# Editing a nanobody against ribosomal RNA large subunit methyltransferase H

The target is ribosomal RNA large subunit methyltransferase H from Gemmatimonadota: MKVAVGVIGRAKGAVGDAISEYETRTRRYFTFESAELKEVAYRGRGDAPRVRDEEGKRLLARVPAGCDIVALHETGKAWDSPKLAAYLSDLQVRASPGAAFLIGGAYGLSDEILSRATHLLSLGAFTLPHEVARLVLTEQLYRAGTILRGEPYHKGRE

The starting nanobody, numbered sequentially along its chain: QVQLQESGGGLVQPGGSLRLSCAASGFTFEPYVLYWVRQAPGEGREWVSVIIVFLNVLYYADSVKGRFTIARDNVKNTLYLLMDSLKSDDTAVYYCAALVMDPETLALSAHWGQGTQVTVSS

Here is the predicted structure of the unmutated complex.
Amino acid sequence: MKVAVGVIGRAKGAVGDAISEYETRTRRYFTFESAELKEVAYRGRGDAPRVRDEEGKRLLARVPAGCDIVALHETGKAWDSPKLAAYLSDLQVRASPGAAFLIGGAYGLSDEILSRATHLLSLGAFTLPHEVARLVLTEQLYRAGTILRGEPYHKGRE
Amino acid sequence: QVQLQESGGGLVQPGGSLRLSCAASGFTFEPYVLYWVRQAPGEGREWVSVIIVFLNVLYYADSVKGRFTIARDNVKNTLYLLMDSLKSDDTAVYYCAALVMDPETLALSAHWGQGTQVTVSS
Repeated sequence: MKVAVGVIGRAKGAVGDAISEYETRTRRYFTFESAELKEVAYRGRGDAPRVRDEEGKRLLARVPAGCDIVALHETGKAWDSPKLAAYLSDLQVRASPGAAFLIGGAYGLSDEILSRATHLLSLGAFTLPHEVARLVLTEQLYRAGTILRGEPYHKGRE
Repeated sequence: QVQLQESGGGLVQPGGSLRLSCAASGFTFEPYVLYWVRQAPGEGREWVSVIIVFLNVLYYADSVKGRFTIARDNVKNTLYLLMDSLKSDDTAVYYCAALVMDPETLALSAHWGQGTQVTVSS
């Protein structure tokens, strides 16, 4: 079962380092991959729909065949760690190819992604910076892995 | 049941300072992410500052970097936003928010205060 993360833009500094660490830990539990896709340049007022559509095409091109599309969106359902773990367990039981979690850029996700998404997911019912949302998602995927295997969660600063 | 209560808002002149407080009650959970969000009149909500508790990392919006400081007091269960060099653009309702995790069930839940008004006017 494949777990993919597609994101518009890059994370840097301490947040980027933490994302990299949690991605490494997540690979212990899943066939995990992530892709940082280049932002589309914004040309001025009224250009947001074009930027969304072009970034959406970049994101969709990275979705593995047969995977669920889980779009991160602030109006989506709030999933906690047990719900995320249960979802991933169900994919394994069904022999699903997996899931692709998509995080849009500054102008949001395209209508095509939102219409094709199997789930709209919120990792909390409030606005976060996109790289913090990615960090939270990646930490939650690691935590879901530890839940599914009954392993201790390591906080990284013991 | 987690409850968040903001205080410390008010009217201040440009260049002035304020300290916002957010008292939390009803927690038995460790906070996961703590932050301040603001909403100016006629605009959407905008995050201001974040504590990523599980990493002990502080994060600031570019518009407030160097002027605002986020802090917490774990004993009093209180989150602070220290605002210096205030500008008219900082006029907004300020909300505190918490993403918390139940250490036994690992359930995440999001909680939101009622807001406190900050007005920067000469």

Every structure and binding outcome here is a computational prediction, and none comes from an experiment.

## Val50 to Tyr and Thr105 to Ser

Changing the binder's Val50 to Tyr and Thr105 to Ser is predicted to make it inferior to the starting design, our first baseline. In CDR2, Val50 rests on target Pro129. Tyrosine also reaches target Val132, but binder Ile52 loses that residue, and binder Tyr59 loses its hydrogen bond to target Glu131. Position 105 only grazes the target either way, so crowding by the new ring is the likelier cause.

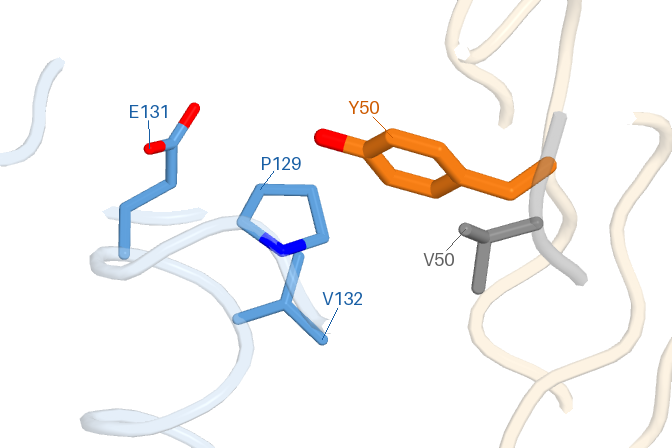
Val50 to Tyr, with the old side chain in gray, the new one in orange, and target Pro129, Glu131 and Val132 in blue. Each close-up shows one of several predicted models, with close polar atoms joined by dashes; the text follows the consensus of the predictions, so the two can differ.

## Tyr32 to Pro

The Tyr32 to Pro candidate is expected to bind less avidly than the baseline. This CDR1 tyrosine lies against Glu139 on a target helix and hydrogen bonds to it. Proline has no donor to offer and makes no lasting contact. Binder Phe54 also slips off target Tyr22 and Leu135.

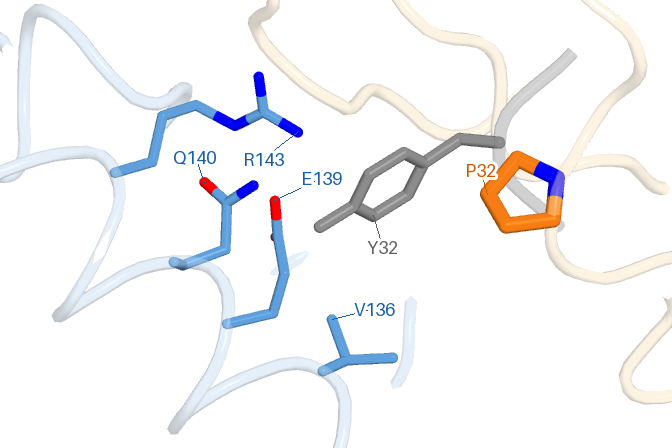
Tyr32 to Pro, near target Val136, Glu139 and Arg143.

## Leu106 to Met

Here's what Leu106 to Met does: it leaves predicted affinity about unchanged. This CDR3 leucine touches target Ser81, Pro82, Arg143 and Ile147, and its backbone hydrogen bonds to Ser81. Methionine keeps only Pro82 and Arg143, which suggests some slack at this site. Leucine stays.

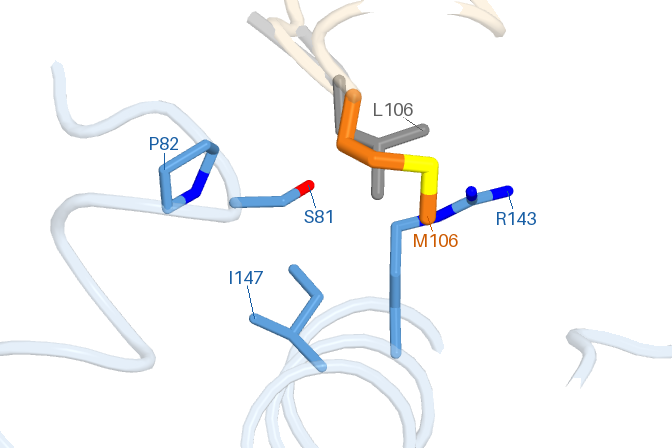
Leu106 to Met, among target Ser81, Pro82, Arg143 and Ile147.

## Tyr32 to Arg

In terms of modelled binding, Tyr32 to Arg leaves the candidate worse than the baseline. Arginine replaces the ring's packing and hydrogen bond with a salt bridge to target Glu139, but it also brings a positive charge near target Arg143. Repulsion and lost packing may together outweigh the new attraction.

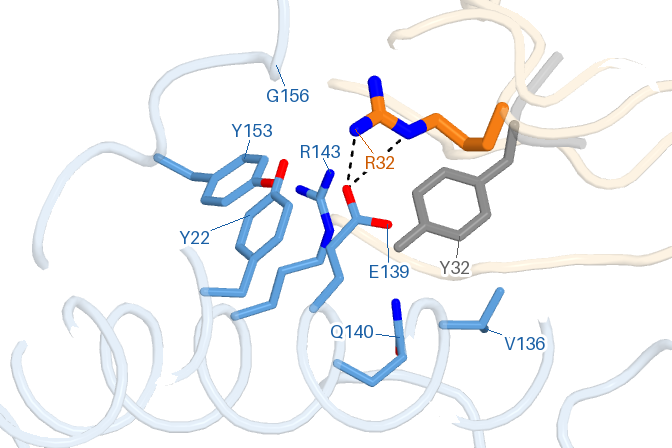
Tyr32 to Arg, with target residues including Glu139 and Arg143.

## Leu108 to Lys

The Leu108 to Lys candidate is predicted to bind much as the baseline does. Leucine, in CDR3, leans on target Gln140, whereas lysine lies along target Leu123 and hydrogen bonds to the backbone of target Trp79. Elsewhere, binder Tyr35 gains a hydrogen bond and binder Leu106 loses its own. The trades seem to cancel, and leucine is kept.

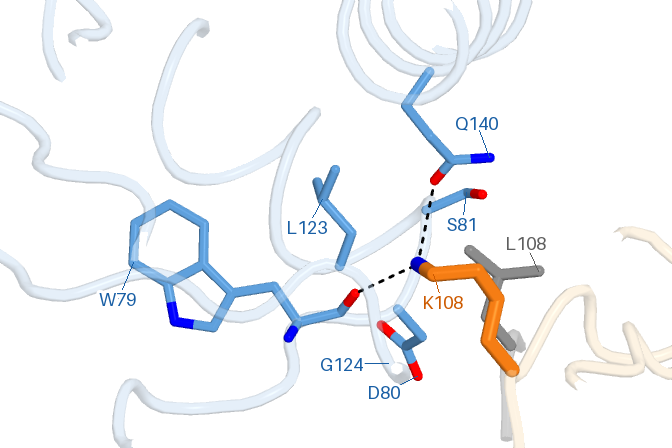
Leu108 to Lys, near target Trp79, Leu123 and Gln140.

## Ile52 to Met and Leu108 to Ile

Together, Ile52 to Met and Leu108 to Ile lower the computed affinity. In CDR2, Ile52 spans target Val132 and Leu135, a hydrophobic patch on a helix, and methionine holds only Leu135. Position 108 still meets target Gln140. A branched side chain at 52 may fit the patch better, though neither edit is tested alone.

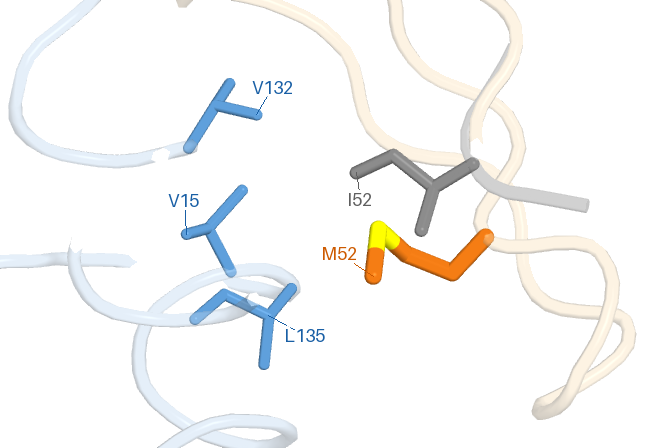
Ile52 to Met, beside target Val15, Val132 and Leu135.

## Val57 to Ile

Val57 to Ile is predicted to make the binder superior to the baseline, and it is carried forward. Both side chains sit against target Ala14 from CDR2, and isoleucine's extra carbon may cover that small residue more fully. Binder Val50 picks up target Leu128 while some other contacts lapse, so the contacts only partly explain the gain.

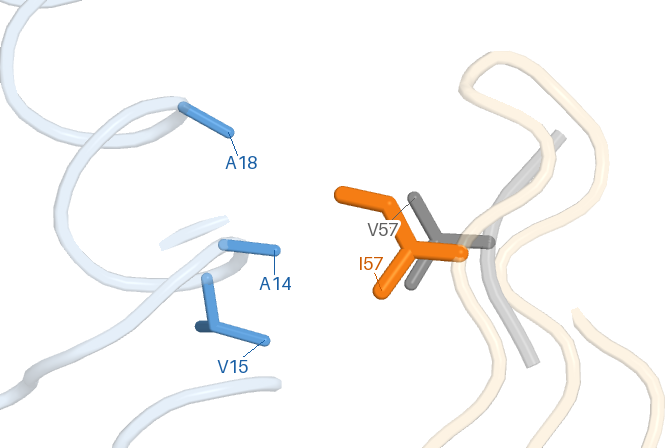
Val57 to Ile, next to target Ala14, Val15 and Ala18.

## Tyr35 to Leu and Met101 to Thr

With Tyr35 to Leu and Met101 to Thr, the candidate is expected to bind less tightly than the new baseline. Position 35, in CDR1, shifts from target Leu128 to Phe126. In CDR3, methionine lies against target Arg143, which the shorter threonine scarcely reaches. Either loss of reach could be responsible.

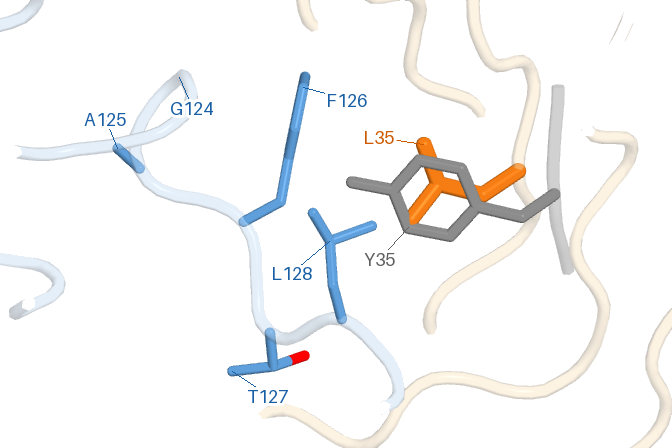
Tyr35 to Leu, by the target loop from Gly124 to Leu128.

## Ile52 to Phe and Met101 to Asp

Here's what Ile52 to Phe and Met101 to Asp do: they cut predicted affinity sharply. The binder can no longer be placed reliably, so there are no new contacts to read. Phenylalanine may be too bulky against target Val132 and Leu135, and aspartate, though opposite in charge to target Arg143, lacks methionine's long nonpolar surface.

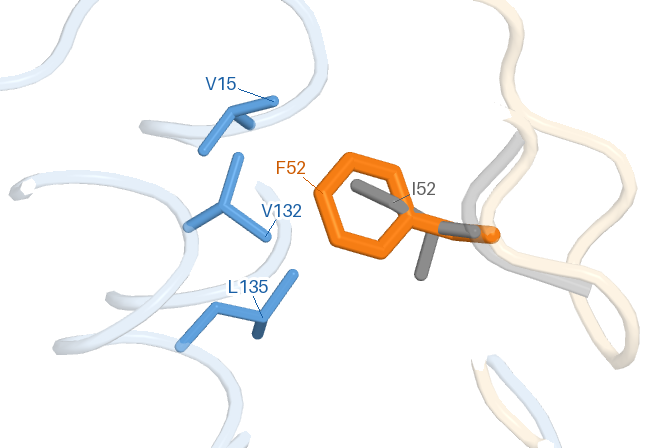
Ile52 to Phe, laid onto the earlier design's pose beside target Val15, Val132 and Leu135.

## Tyr35 to His

For binding the target, Tyr35 to His is computed to be far inferior to the baseline. The nanobody adopts a different pose, with position 35 leaving target Leu128 for Ser89, Asp90 and Val93. A smaller, more polar ring probably serves the original hydrophobic contact poorly.

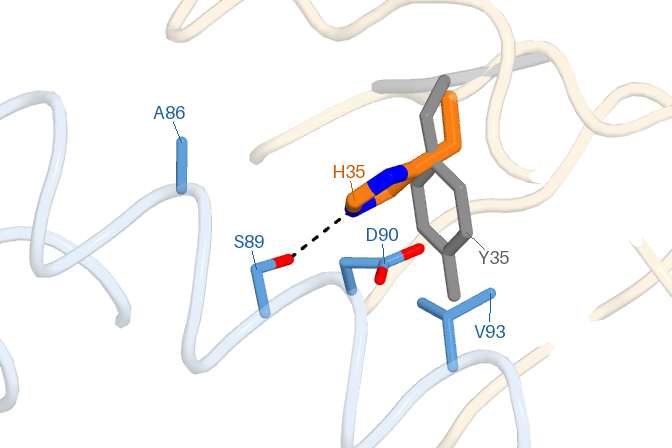
Tyr35 to His, with the old binder laid onto the new pose near target Ser89, Asp90 and Val93.

## Tyr32 to Asn and Leu99 to Asn

The candidate combining Tyr32 to Asn and Leu99 to Asn is expected to bind far less avidly than the baseline. Before the edits, Tyr32 covers target Val136 and Glu139, while Leu99 in CDR3 rests on target Gly124. Afterward, no trustworthy pose emerges. Two short polar amides plausibly remove too much packing surface.

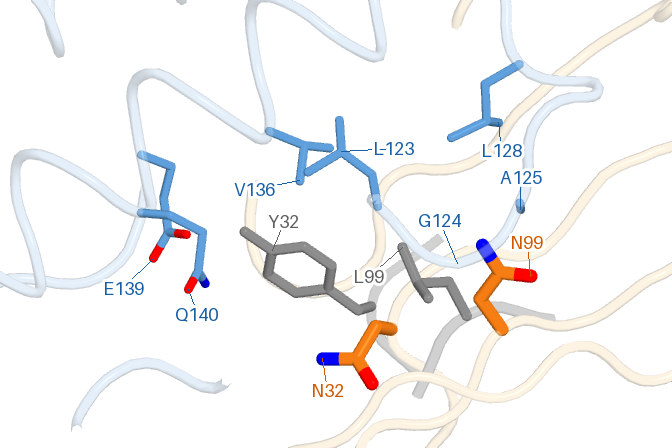
Leu99 to Asn and Tyr32 to Asn, with target Gly124, Val136 and Glu139.

## Tyr32 to His and Thr105 to Val

Pairing Tyr32 to His with Thr105 to Val reduces modelled affinity. Histidine preserves the hydrogen bond to target Glu139 but gives up target Val136, while position 105 still only brushes target Pro82. If position 32 is the cause, the hydrogen bond alone is apparently not enough.

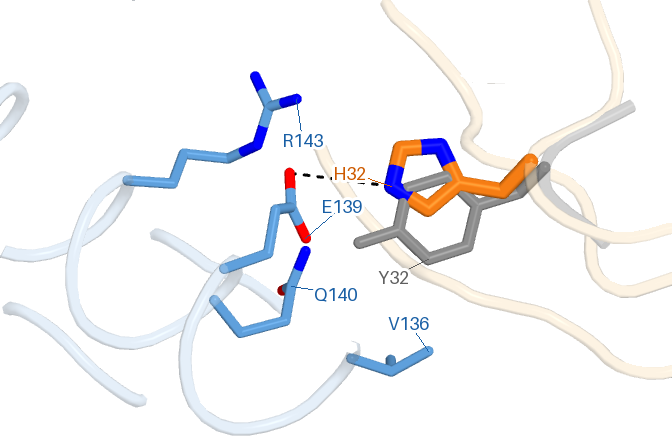
Tyr32 to His, facing target Val136, Glu139 and Arg143.

## Tyr35 to Phe

Tyr35 to Phe is predicted to leave the binder on par with the baseline, so tyrosine remains. Phenylalanine keeps target Leu128 and adds Ala125. Set beside the histidine result, this suggests that the large hydrophobic ring matters and the hydroxyl is optional.

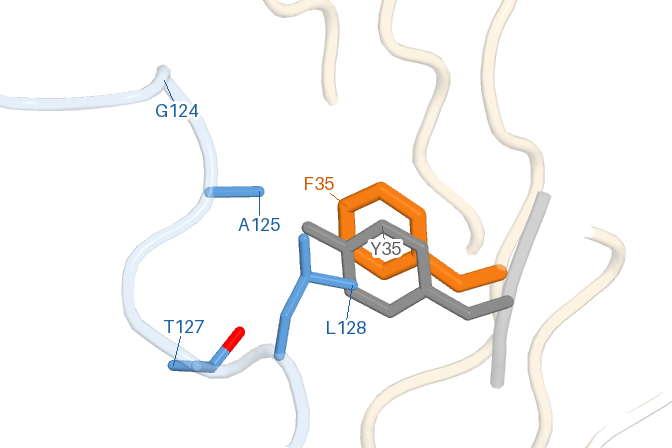
Tyr35 to Phe, alongside target Ala125, Thr127 and Leu128.

## Phe54 to Leu

The Phe54 to Leu candidate is expected to hold the target more weakly than the baseline. The CDR2 ring sits against target Tyr22 and Glu139, and leucine leaves both for target Lys155. A broad aromatic face seems to suit this helical surface better.

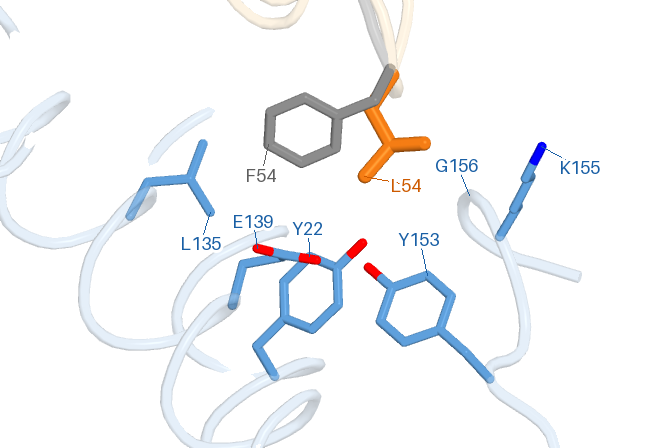
Phe54 to Leu, with target Tyr22, Glu139 and Lys155.

## Ile57 to Tyr

Here's what Ile57 to Tyr does: it lowers predicted affinity. Tyrosine retains target Ala14 and adds Val15, but binder Leu55 trades target Tyr22 and Leu135 for Ala18. Even a new salt bridge from binder Glu30 to target Lys155 does not compensate. The ring may be large enough to unsettle its neighbors.

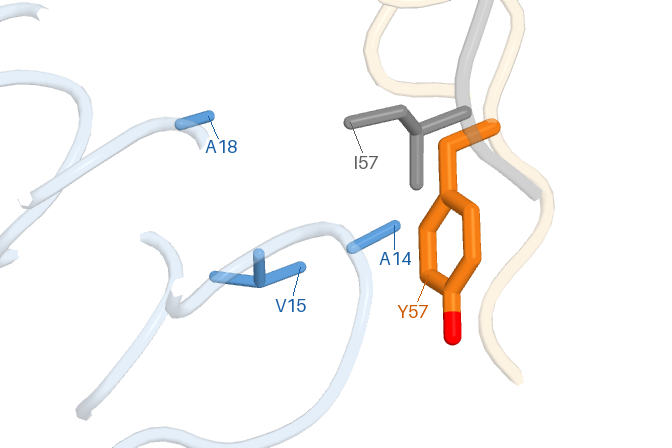
Ile57 to Tyr, against target Ala14, Val15 and Ala18.

## Ala110 to Gly

In computed binding, Ala110 to Gly puts the candidate ahead, making it the new baseline. The CDR3 alanine simply touches target Gly124, whereas glycine forms a hydrogen bond with it, backbone to backbone. Removing the methyl group probably lets the chains approach or align more easily.

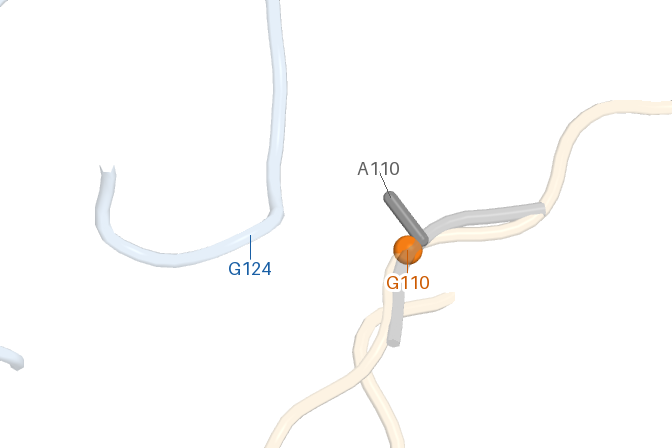
Ala110 to Gly, opposite target Gly124.

## Tyr32 to Lys and Leu55 to Val

The candidate with Tyr32 to Lys and Leu55 to Val is predicted to bind more avidly than the baseline, and both edits are kept. Lysine forms a salt bridge with target Glu139, close to the like charge of target Arg143. In CDR2, position 55 keeps target Tyr22 and exchanges Leu135 for Ala18. Binder Phe54 gains target Leu135 and Val136, and binder Val33 meets target Val132.

Arginine at 32 makes the same charge contacts and fares worse than its own baseline, so the salt bridge alone is an unlikely explanation. The smaller valine may let Phe54 settle in, but the two edits cannot be separated.

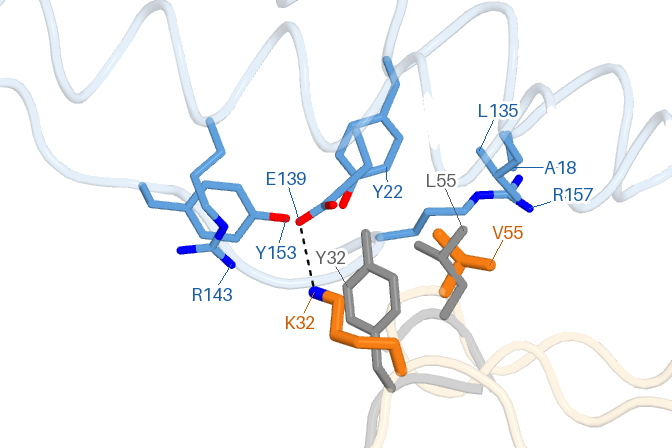
Tyr32 to Lys and Leu55 to Val, with target Ala18, Tyr22, Leu135, Glu139 and Arg143.

## The edits in combination

The best design carries Val57 to Ile, Ala110 to Gly, Tyr32 to Lys and Leu55 to Val, and its predicted binding is far better than the starting nanobody's.

Its sequence is: QVQLQESGGGLVQPGGSLRLSCAASGFTFEPKVLYWVRQAPGEGREWVSVIIVFVNILYYADSVKGRFTIARDNVKNTLYLLMDSLKSDDTAVYYCAALVMDPETLALSGHWGQGTQVTVSS

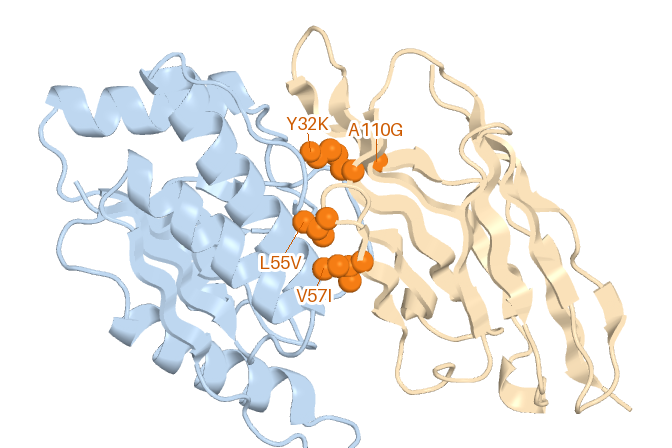
The whole final complex, with the target in pale blue, the binder in pale orange and the side chains that differ from the start as orange spheres.

## What this target wants from a binder

Against the target's helices, the predictions favor a hydrophobic CDR2 with carefully sized side chains: compact, branched residues at binder positions 50, 52, 55 and 57, and an aromatic ring at 54. Binder Tyr59, never edited, adds packing and a hydrogen bond to target Glu131. Position 32 does best engaging target Glu139 with tyrosine, or with lysine when paired with binder Val55.

Along the target loop from Gly124 to Pro129, they favor tyrosine or phenylalanine at binder position 35 and glycine at 110, with binder Leu99 packing nearby. Binder Met101 covers target Arg143, while position 106 tolerates methionine and 108 tolerates lysine.

The predictions disfavor proline or arginine at binder position 32, histidine at 35, leucine at 54 and tyrosine at 57. Less certainly, since the evidence comes from paired edits, they also argue against bulky rings at 50 and 52 and short polar side chains at 32, 99 and 101.